Student: The target is an HTH arsR-type domain-containing protein from Planctomycetia, perhaps just one domain of it. Its site poses a mixed chemical problem: oily patches, charged side chains of both signs and strand backbone, all within reach of one small three-helix binder. What should each binder position offer?
Target sequence: MTDSKQAKACADLLQAIAEPNRIRIIECLRTGNKNVTELAKMLSVEIVNVSHHLGVLRQAHLVQDEKNGRFVVYSLNPKLFTNDGTKATYVDLGWCRLEIPYA
Starting binder: SSEEELVTSLKTAVKNLKNLVEEDADPRVVLEAIVKAQQAFYKLLRVFGGMDEKQEEEAFKNAKKFAKLLKKAAEEEEEEERRRRREA

Modelled complex:
Amino acid sequence: MTDSKQAKACADLLQAIAEPNRIRIIECLRTGNKNVTELAKMLSVEIVNVSHHLGVLRQAHLVQDEKNGRFVVYSLNPKLFTNDGTKATYVDLGWCRLEIPYA
Amino acid sequence: SSEEELVTSLKTAVKNLKNLVEEDADPRVVLEAIVKAQQAFYKLLRVFGGMDEKQEEEAFKNAKKFAKLLKKAAEEEEEEERRRRREA
């Protein structure tokens, strides 16, 4: 169970979410796939800022991207994110599991 | 405390965790650092309105319970390793 690789993976994932706008992006993506422009509007921040944060999240494998026509669409990585349908979305970080309840 | 204080607390907890992982610290110490980072995350999430007080308390309780299980597993692995060394 205790494994230095799992500890490192958990630390890297926690670092990727240790920023308010990255947390907000994750919350926005719970409701469906979105492009950078949609996220920037929802967060009321500049597109460059959102694009940077999406890069950090993608590097940590928390989000994935897909071409949809000429736009790139982002979604939560289903290997890390699960939900129970009514209570919360869970992020499995190996040595820890984060709970993000529905409002 | 303000959102800025909670962001700082979360970043500090994560930095401490990363340092402990790089030092290959005892798994039980690393697990305590993970719980502290989870607590800081939940407090910040509560400020965002994504979690109420009862949800925060339950989530933190679950984090501590999970860490206790992992610490027990680490203790069992350490005991098994000591047995193997005696038999070698």

Tutor: Let's take the swaps round by round, each judged against the current lead. Remember that the structures and the binding outcomes alike are calculated; nobody has measured them.

Student: Round one is Gln55→Phe + Ala59→Gly + Leu70→Ile, all on the binder's helix 3. Gln55 sits against target Pro101, Ala59 against Glu99, and Leu70 against Met1 and Trp95. What happens?

Tutor: The trio is predicted to weaken binding severely, so the start remains the current lead. The model can't place this variant reliably, so there are no new contacts to interpret and no way to say which swap does the harm.

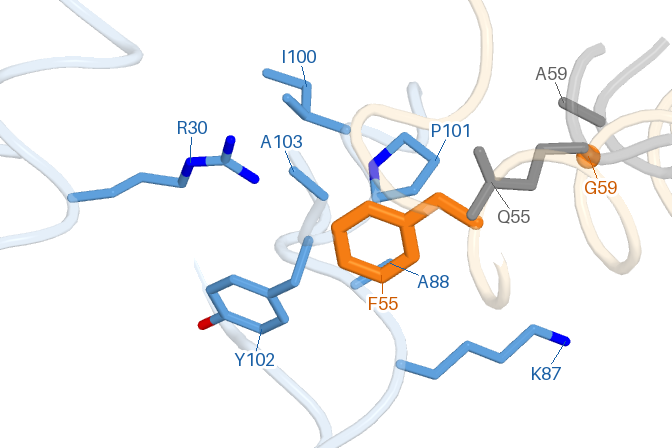
Gln55→Phe and Ala59→Gly near target Ile100, Pro101 and Tyr102, with old side chains in gray, new ones in orange and the target in blue. Throughout, dashed lines are the polar contacts of just the one model drawn; only those that persist from model to model count as bonds in the text.

Student: Next is Phe66→Arg, alone. Phe66, on helix 3, rests on the target's Trp95.

Tutor: Predicted affinity rises, and Arg66 joins the current lead. It forms a salt bridge with Asp92, hydrogen-bonds to the backbone of Gly94 and touches Cys96 and Arg97. The likely gain is a positive charge meeting Asp92, enough to outweigh having Arg97 close by and losing a salt bridge between binder Lys18 and target Asp12.

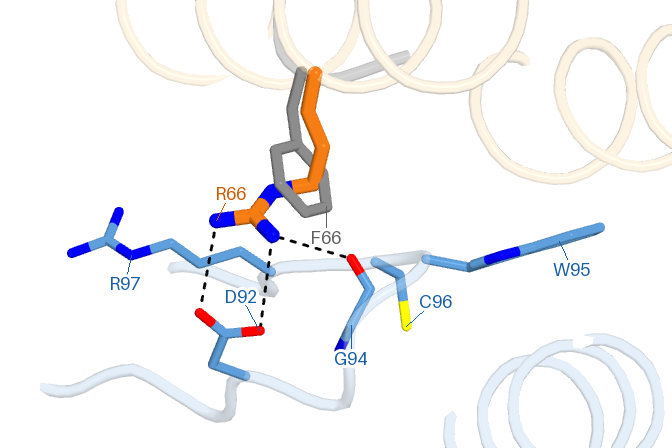
Phe66→Arg beside target Asp92, Gly94, Trp95, Cys96 and Arg97.

Student: On helix 2, Leu44 lies against target Ile23. What about Leu44→Met?

Tutor: The prediction hardly moves, and the lead keeps Leu44. Met44 makes only light contact with Ile17, Glu19 and Ile23, while binder Phe41 and Tyr42 lose Leu98 and Phe48 loses Ile23. Those losses would suggest a drop, so the contacts don't explain the tie.

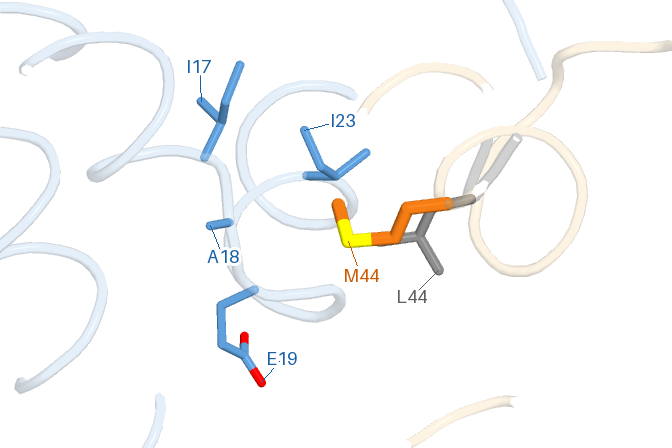
Leu44→Met near target Ile17, Ala18, Glu19 and Ile23.

Student: Now four together: Tyr42→Glu + Leu45→Ile + Phe48→Leu + Ala59→Thr. Tyr42 touches Leu98 and Glu99 and hydrogen-bonds to the backbone of Glu99. Leu45 has loose contacts around Ile23 and Pro101, Phe48 covers Pro20, Ile23 and Arg24, and Ala59 meets Glu99.

Tutor: This set comes out far behind in the prediction and is dropped. Glu42 loses the hydrogen bond and grazes only Leu98. Ile45 settles on Ile23 and Pro101, Leu48 gives up Arg24, and Thr59 has no lasting contact. Binder Pro27, Val30 and Leu31 also come away from Trp95. A negative charge placed near Glu99 may be part of the trouble, but the four can't be separated.

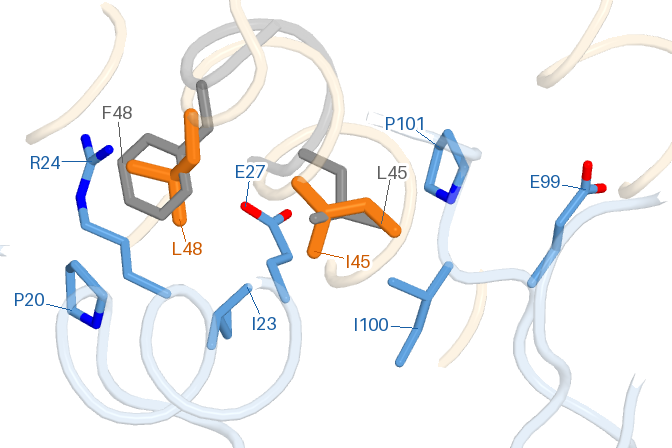
Leu45→Ile and Phe48→Leu around target Pro20, Ile23, Arg24 and Pro101.

Student: Another four: Leu10→Phe + Val14→Ile on helix 1, Gln38→Ile + Phe48→Val on helix 2. Leu10 touches Ala18, Val14 touches Leu14 and Gln15, Gln38 hydrogen-bonds to the backbone of Arg97, and Phe48 covers Pro20, Ile23 and Arg24.

Tutor: The combination is predicted to strengthen binding, and all four swaps enter the current lead. Phe10 now reaches Leu14, Ile17 and Ala18, and Ile38 trades its hydrogen bond for contact with Cys96 and Leu98. Ile14 and Val48 keep their predecessors' contacts. Elsewhere, Glu3 gains Pro20 and Leu45 gains Ile100, while Pro27 loses Trp95 and Tyr42 loses its packing on Leu98 and Glu99. More oily contact is a plausible reason, though no single swap can claim the credit.

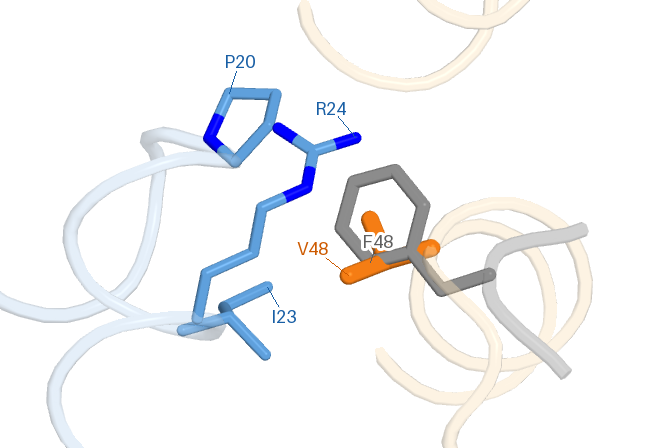
Phe48→Val facing target Pro20, Ile23 and Arg24.

Student: Then Ile38→Gly, by itself, at the residue touching Cys96 and Leu98.

Tutor: Predicted affinity falls steeply, and Ile38 stays. Gly38 only brushes Leu98. New contacts from Ile34 to Cys96 and from Tyr42 to Leu98 don't make up for it. With no side chain, glycine probably leaves the oily patch uncovered.

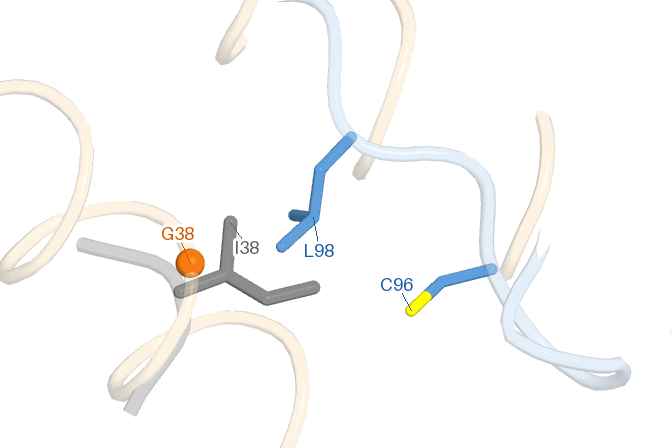
Ile38→Gly at target Cys96 and Leu98.

Student: And Pro27→Ala + Ile34→Ala + Ile38→Gln + Ala59→Gly? Pro27 lightly meets Asp3 and Trp95, Ile34 fills in against Cys10 and Trp95, Ile38 covers Cys96 and Leu98, and Ala59 touches Glu99.

Tutor: Binding is predicted to weaken greatly, so none is kept. Gln38 holds on to Cys96 and Leu98 and adds a hydrogen bond to the backbone of Arg97. Ala34, however, has no steady contact, and Ala27 and Gly59 have only faint ones. Lys18 regains its salt bridge with Asp12, Val21 reaches Ser4, and Tyr42 bonds to the backbone of Arg97, all without rescuing the design. Lost bulk at position 34 is a reasonable suspect, not a proven one.

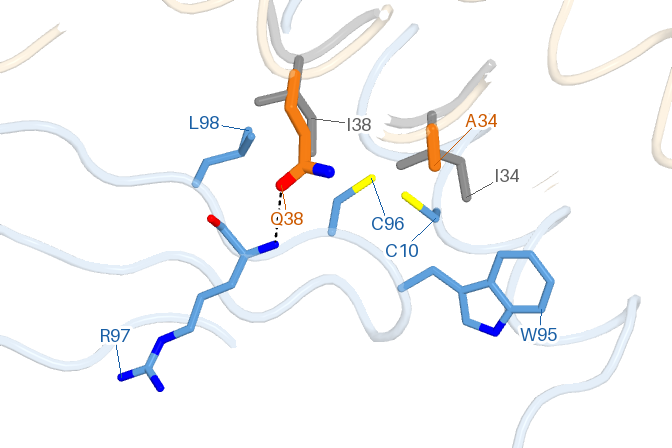
Ile38→Gln and Ile34→Ala near target Cys10, Trp95, Cys96 and Leu98.

Student: Arg66→Gly tests the arginine with its Asp92 salt bridge, its hydrogen bond to the backbone of Gly94 and its contact with Arg97.

Tutor: It comes out far behind, and Arg66 remains. Gly66 has no steady target contact, and Ala59 loses Glu99, though Tyr42 gains Leu98. The simplest reading is that the charge partner for Asp92 is gone.

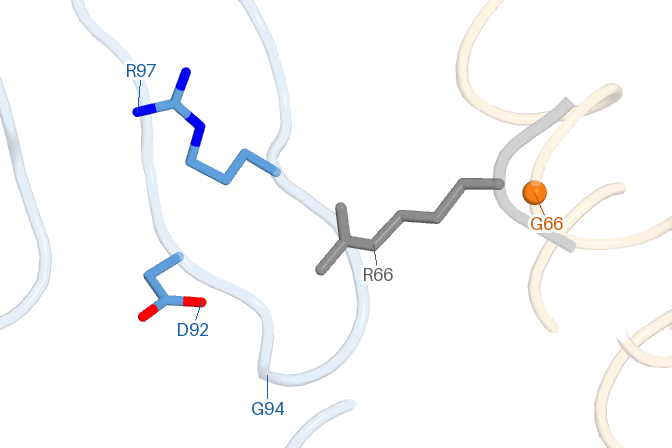
Arg66→Gly beside target Asp92, Gly94 and Arg97.

Student: Next, Glu3→Tyr + Val30→Phe + Val48→Ile. Glu3 touches Pro20 and has a salt bridge with Arg24, Val30 sits on Trp95, and Val48 covers Pro20, Ile23 and Arg24.

Tutor: A large predicted loss, so the lead is unchanged. Tyr3 keeps Pro20 but not the salt bridge, and Ile48 keeps only Ile23. Phe30 does add Ala7 to Trp95, while Phe10 loses Ile17 and Lys11 loses Ala18. Losing the charge pair with Arg24 may contribute, but the swaps come as a set.

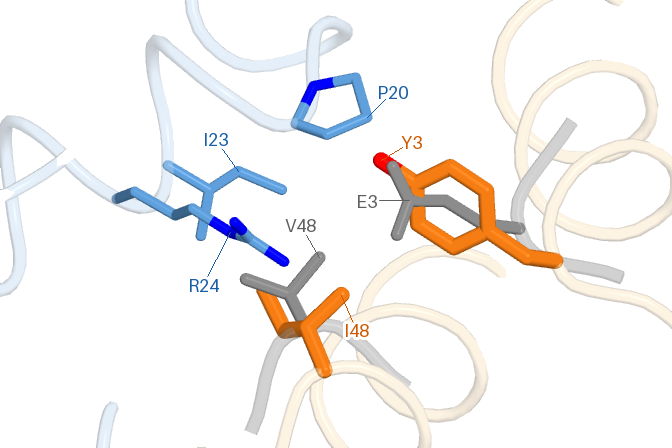
Val48→Ile and Glu3→Tyr near target Pro20, Ile23 and Arg24.

Student: Try Val21→Ile + Val30→Leu + Ala74→Ile. Val21 touches Ala7 and Lys8, Val30 touches Trp95, and Ala74, on helix 3, has no steady contact.

Tutor: This trio comes out ahead in the prediction and joins the current lead. Leu30 spans Ala7 and Trp95, and Ile74 now reaches Trp95. Ile21 keeps Ala7 but not Lys8, Pro27 gains Asp3, and Ile34 gains Ala7. Larger oily side chains around Trp95 probably help, though the shares are unknown.

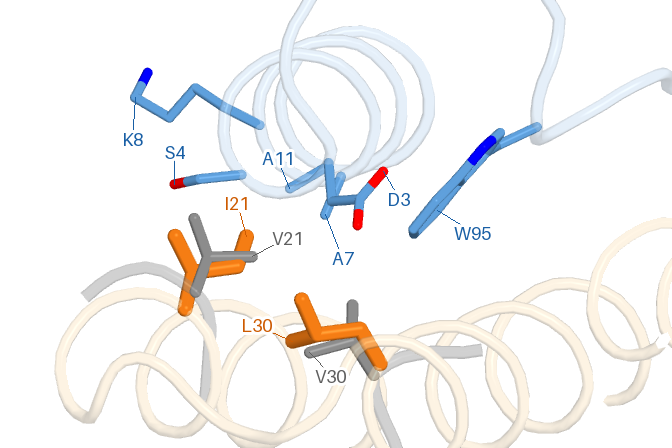
Val21→Ile and Val30→Leu near target Ala7, Lys8 and Trp95.

Student: What of Asp24→Gly, in a loop with no steady target contact?

Tutor: Predicted affinity stays about level, and the lead keeps Asp24. Gly24 touches nothing either; the one change is Ile21 gaining Lys8. A residue this far from the target probably has little direct say.

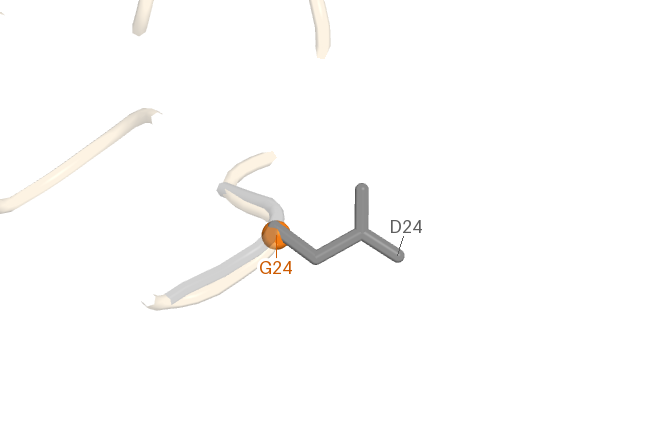
Asp24→Gly, with no target residue close enough to be drawn.

Student: Glu3→Met + Ile14→Phe + Ala59→Pro comes next. Glu3 has Pro20 and the Arg24 salt bridge, Ile14 has Leu14 and Gln15, and Ala59 has Glu99.

Tutor: Binding is predicted to weaken drastically, and the set is rejected. The modelled placement is too uncertain to read contacts from. Proline often disturbs a helix, which could matter at position 59, but nothing here isolates it.

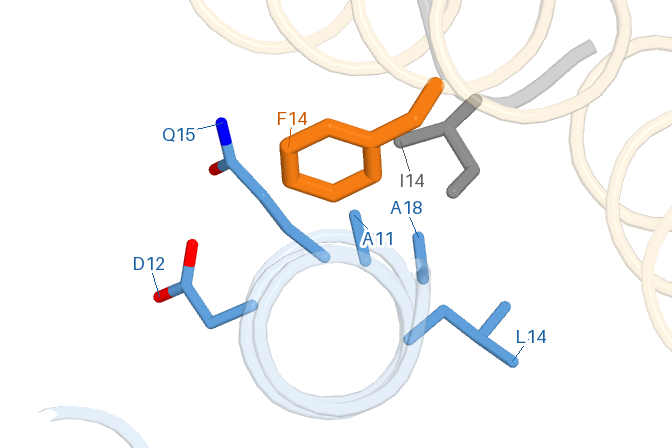
Ile14→Phe near target Ala11, Leu14, Gln15 and Ala18.

Student: And Ile34→Gln + Tyr42→Met + Gly50→Ala? Ile34 touches Ala7, Cys10 and Trp95, Tyr42 hydrogen-bonds to the backbone of Glu99, and Gly50, in a loop, just reaches Glu27.

Tutor: It falls behind, clearly but not drastically, so the lead stands. Gln34 keeps its contacts and adds a hydrogen bond to Trp95, and Ala50 sits more firmly on Glu27. Met42 touches Leu98 but can't replace tyrosine's hydrogen bond, a likely cost. On helix 1, Phe10 swaps Ile17 for Gln15, Ile14 swaps Leu14 and Gln15 for Ala11, and Ile21 gains Lys8.

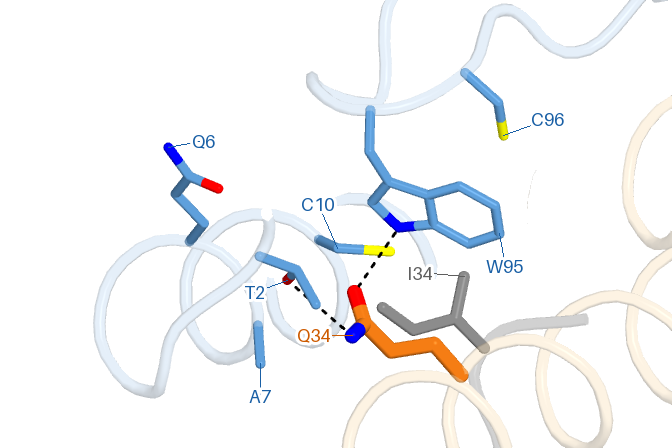
Ile34→Gln near target Ala7, Cys10, Trp95 and Cys96.

Student: Tyr42→Lys then tests that tyrosine alone.

Tutor: Predicted affinity drops sharply, and Tyr42 stays. Lys42 finds no steady contact, and Arg66 loses its salt bridge with Asp92. Lys18 pairs with Asp12 and Ile21 gains Lys8, to no avail. The missing hydrogen bond to the backbone of Glu99 is the likeliest cause.

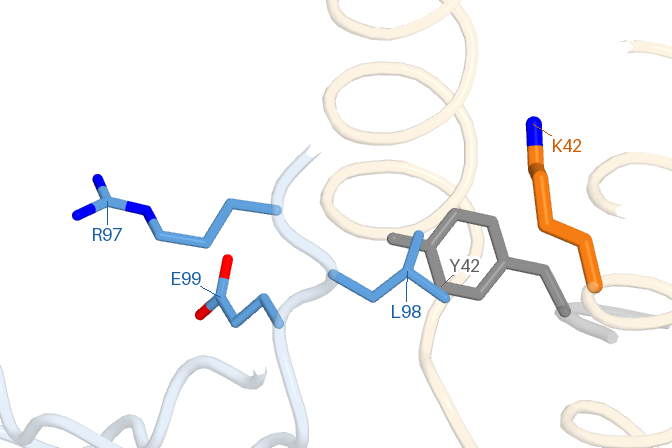
Tyr42→Lys near target Arg97, Leu98 and Glu99.

Student: Val48→Phe puts an aromatic ring where Val48 covers Pro20, Ile23 and Arg24.

Tutor: It is predicted to weaken binding, and valine is retained. Phe48 touches Glu19, Pro20 and Ile23 but loses Arg24, and Glu3 loses Pro20. The ring may simply be too big for this spot.

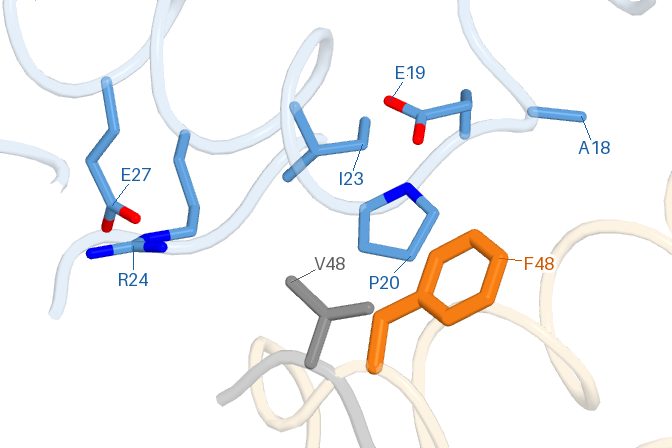
Val48→Phe near target Glu19, Pro20, Ile23 and Arg24.

Student: Now Glu3→Asp + Leu44→Tyr + Leu45→Met + Leu70→Phe. Glu3 holds Pro20 and Arg24, Leu44 touches Ile23, Leu45 touches Ile100, and Leu70 touches Trp95.

Tutor: The four come out behind, and none is adopted. Tyr44 hydrogen-bonds to the backbone of Ile17 and Glu19 and touches Ala18 and Pro20. Met45 moves to Ile23 and Pro101, and Phe70 adds Gly94. But Asp3 has no steady contact, perhaps because its side chain is shorter, and Val7 loses Pro20 while Phe41 and Val48 lose Ile23.

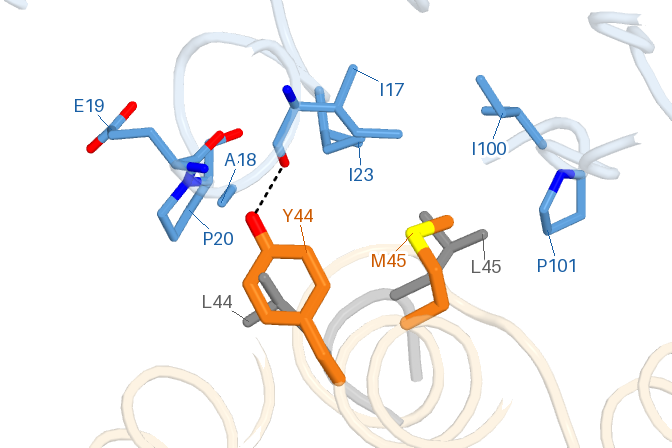
Leu44→Tyr and Leu45→Met near target Ile17, Glu19, Pro20 and Ile23.

Student: So which design finishes on top?

Tutor: The lead set by Val21→Ile + Val30→Leu + Ala74→Ile, which also carries Phe66→Arg and Leu10→Phe + Val14→Ile + Gln38→Ile + Phe48→Val. Its predicted affinity is far above the start's.
Final binder: SSEEELVTSFKTAIKNLKNLIEEDADPRVLLEAIVKAIQAFYKLLRVVGGMDEKQEEEAFKNAKKRAKLLKKAIEEEEEEERRRRREA

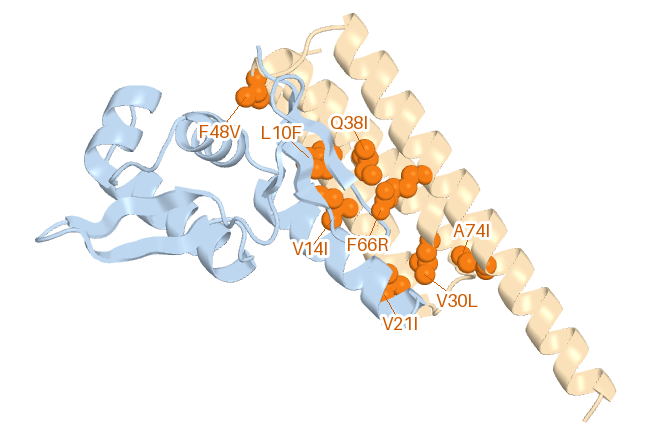
The whole final complex, target pale blue and binder pale orange, with side chains that differ from the start as orange spheres.

Student: What does this target want from a binder, then?

Tutor: The predictions favor an oily core with a few well-placed polar groups. The firmest lessons come from single swaps. Position 66 wants arginine for Asp92; phenylalanine and glycine both do worse. Position 42 wants tyrosine, bonded to the backbone of Glu99: lysine fails alone, and glutamate and methionine fail in company. Position 38 needs a real side chain, since glycine is costly. Isoleucine looks good there, but its edge over glutamine is never isolated. Position 48 favors valine over phenylalanine.

Other lessons are softer because swaps came together. Phe10 and Ile14 suit the patch around Leu14, and Ile21, Leu30 and Ile74 suit the one around Ala7 and Trp95. Ile34 is best left alone, as is Glu3, which pairs with Arg24. Every replacement of Ala59 sits in a losing set. Leu44 tolerates methionine, and Asp24 seems free to vary. Above all, avoid stripping side chains from the contact face or giving up the polar bonds to Asp92 and the backbone of Glu99.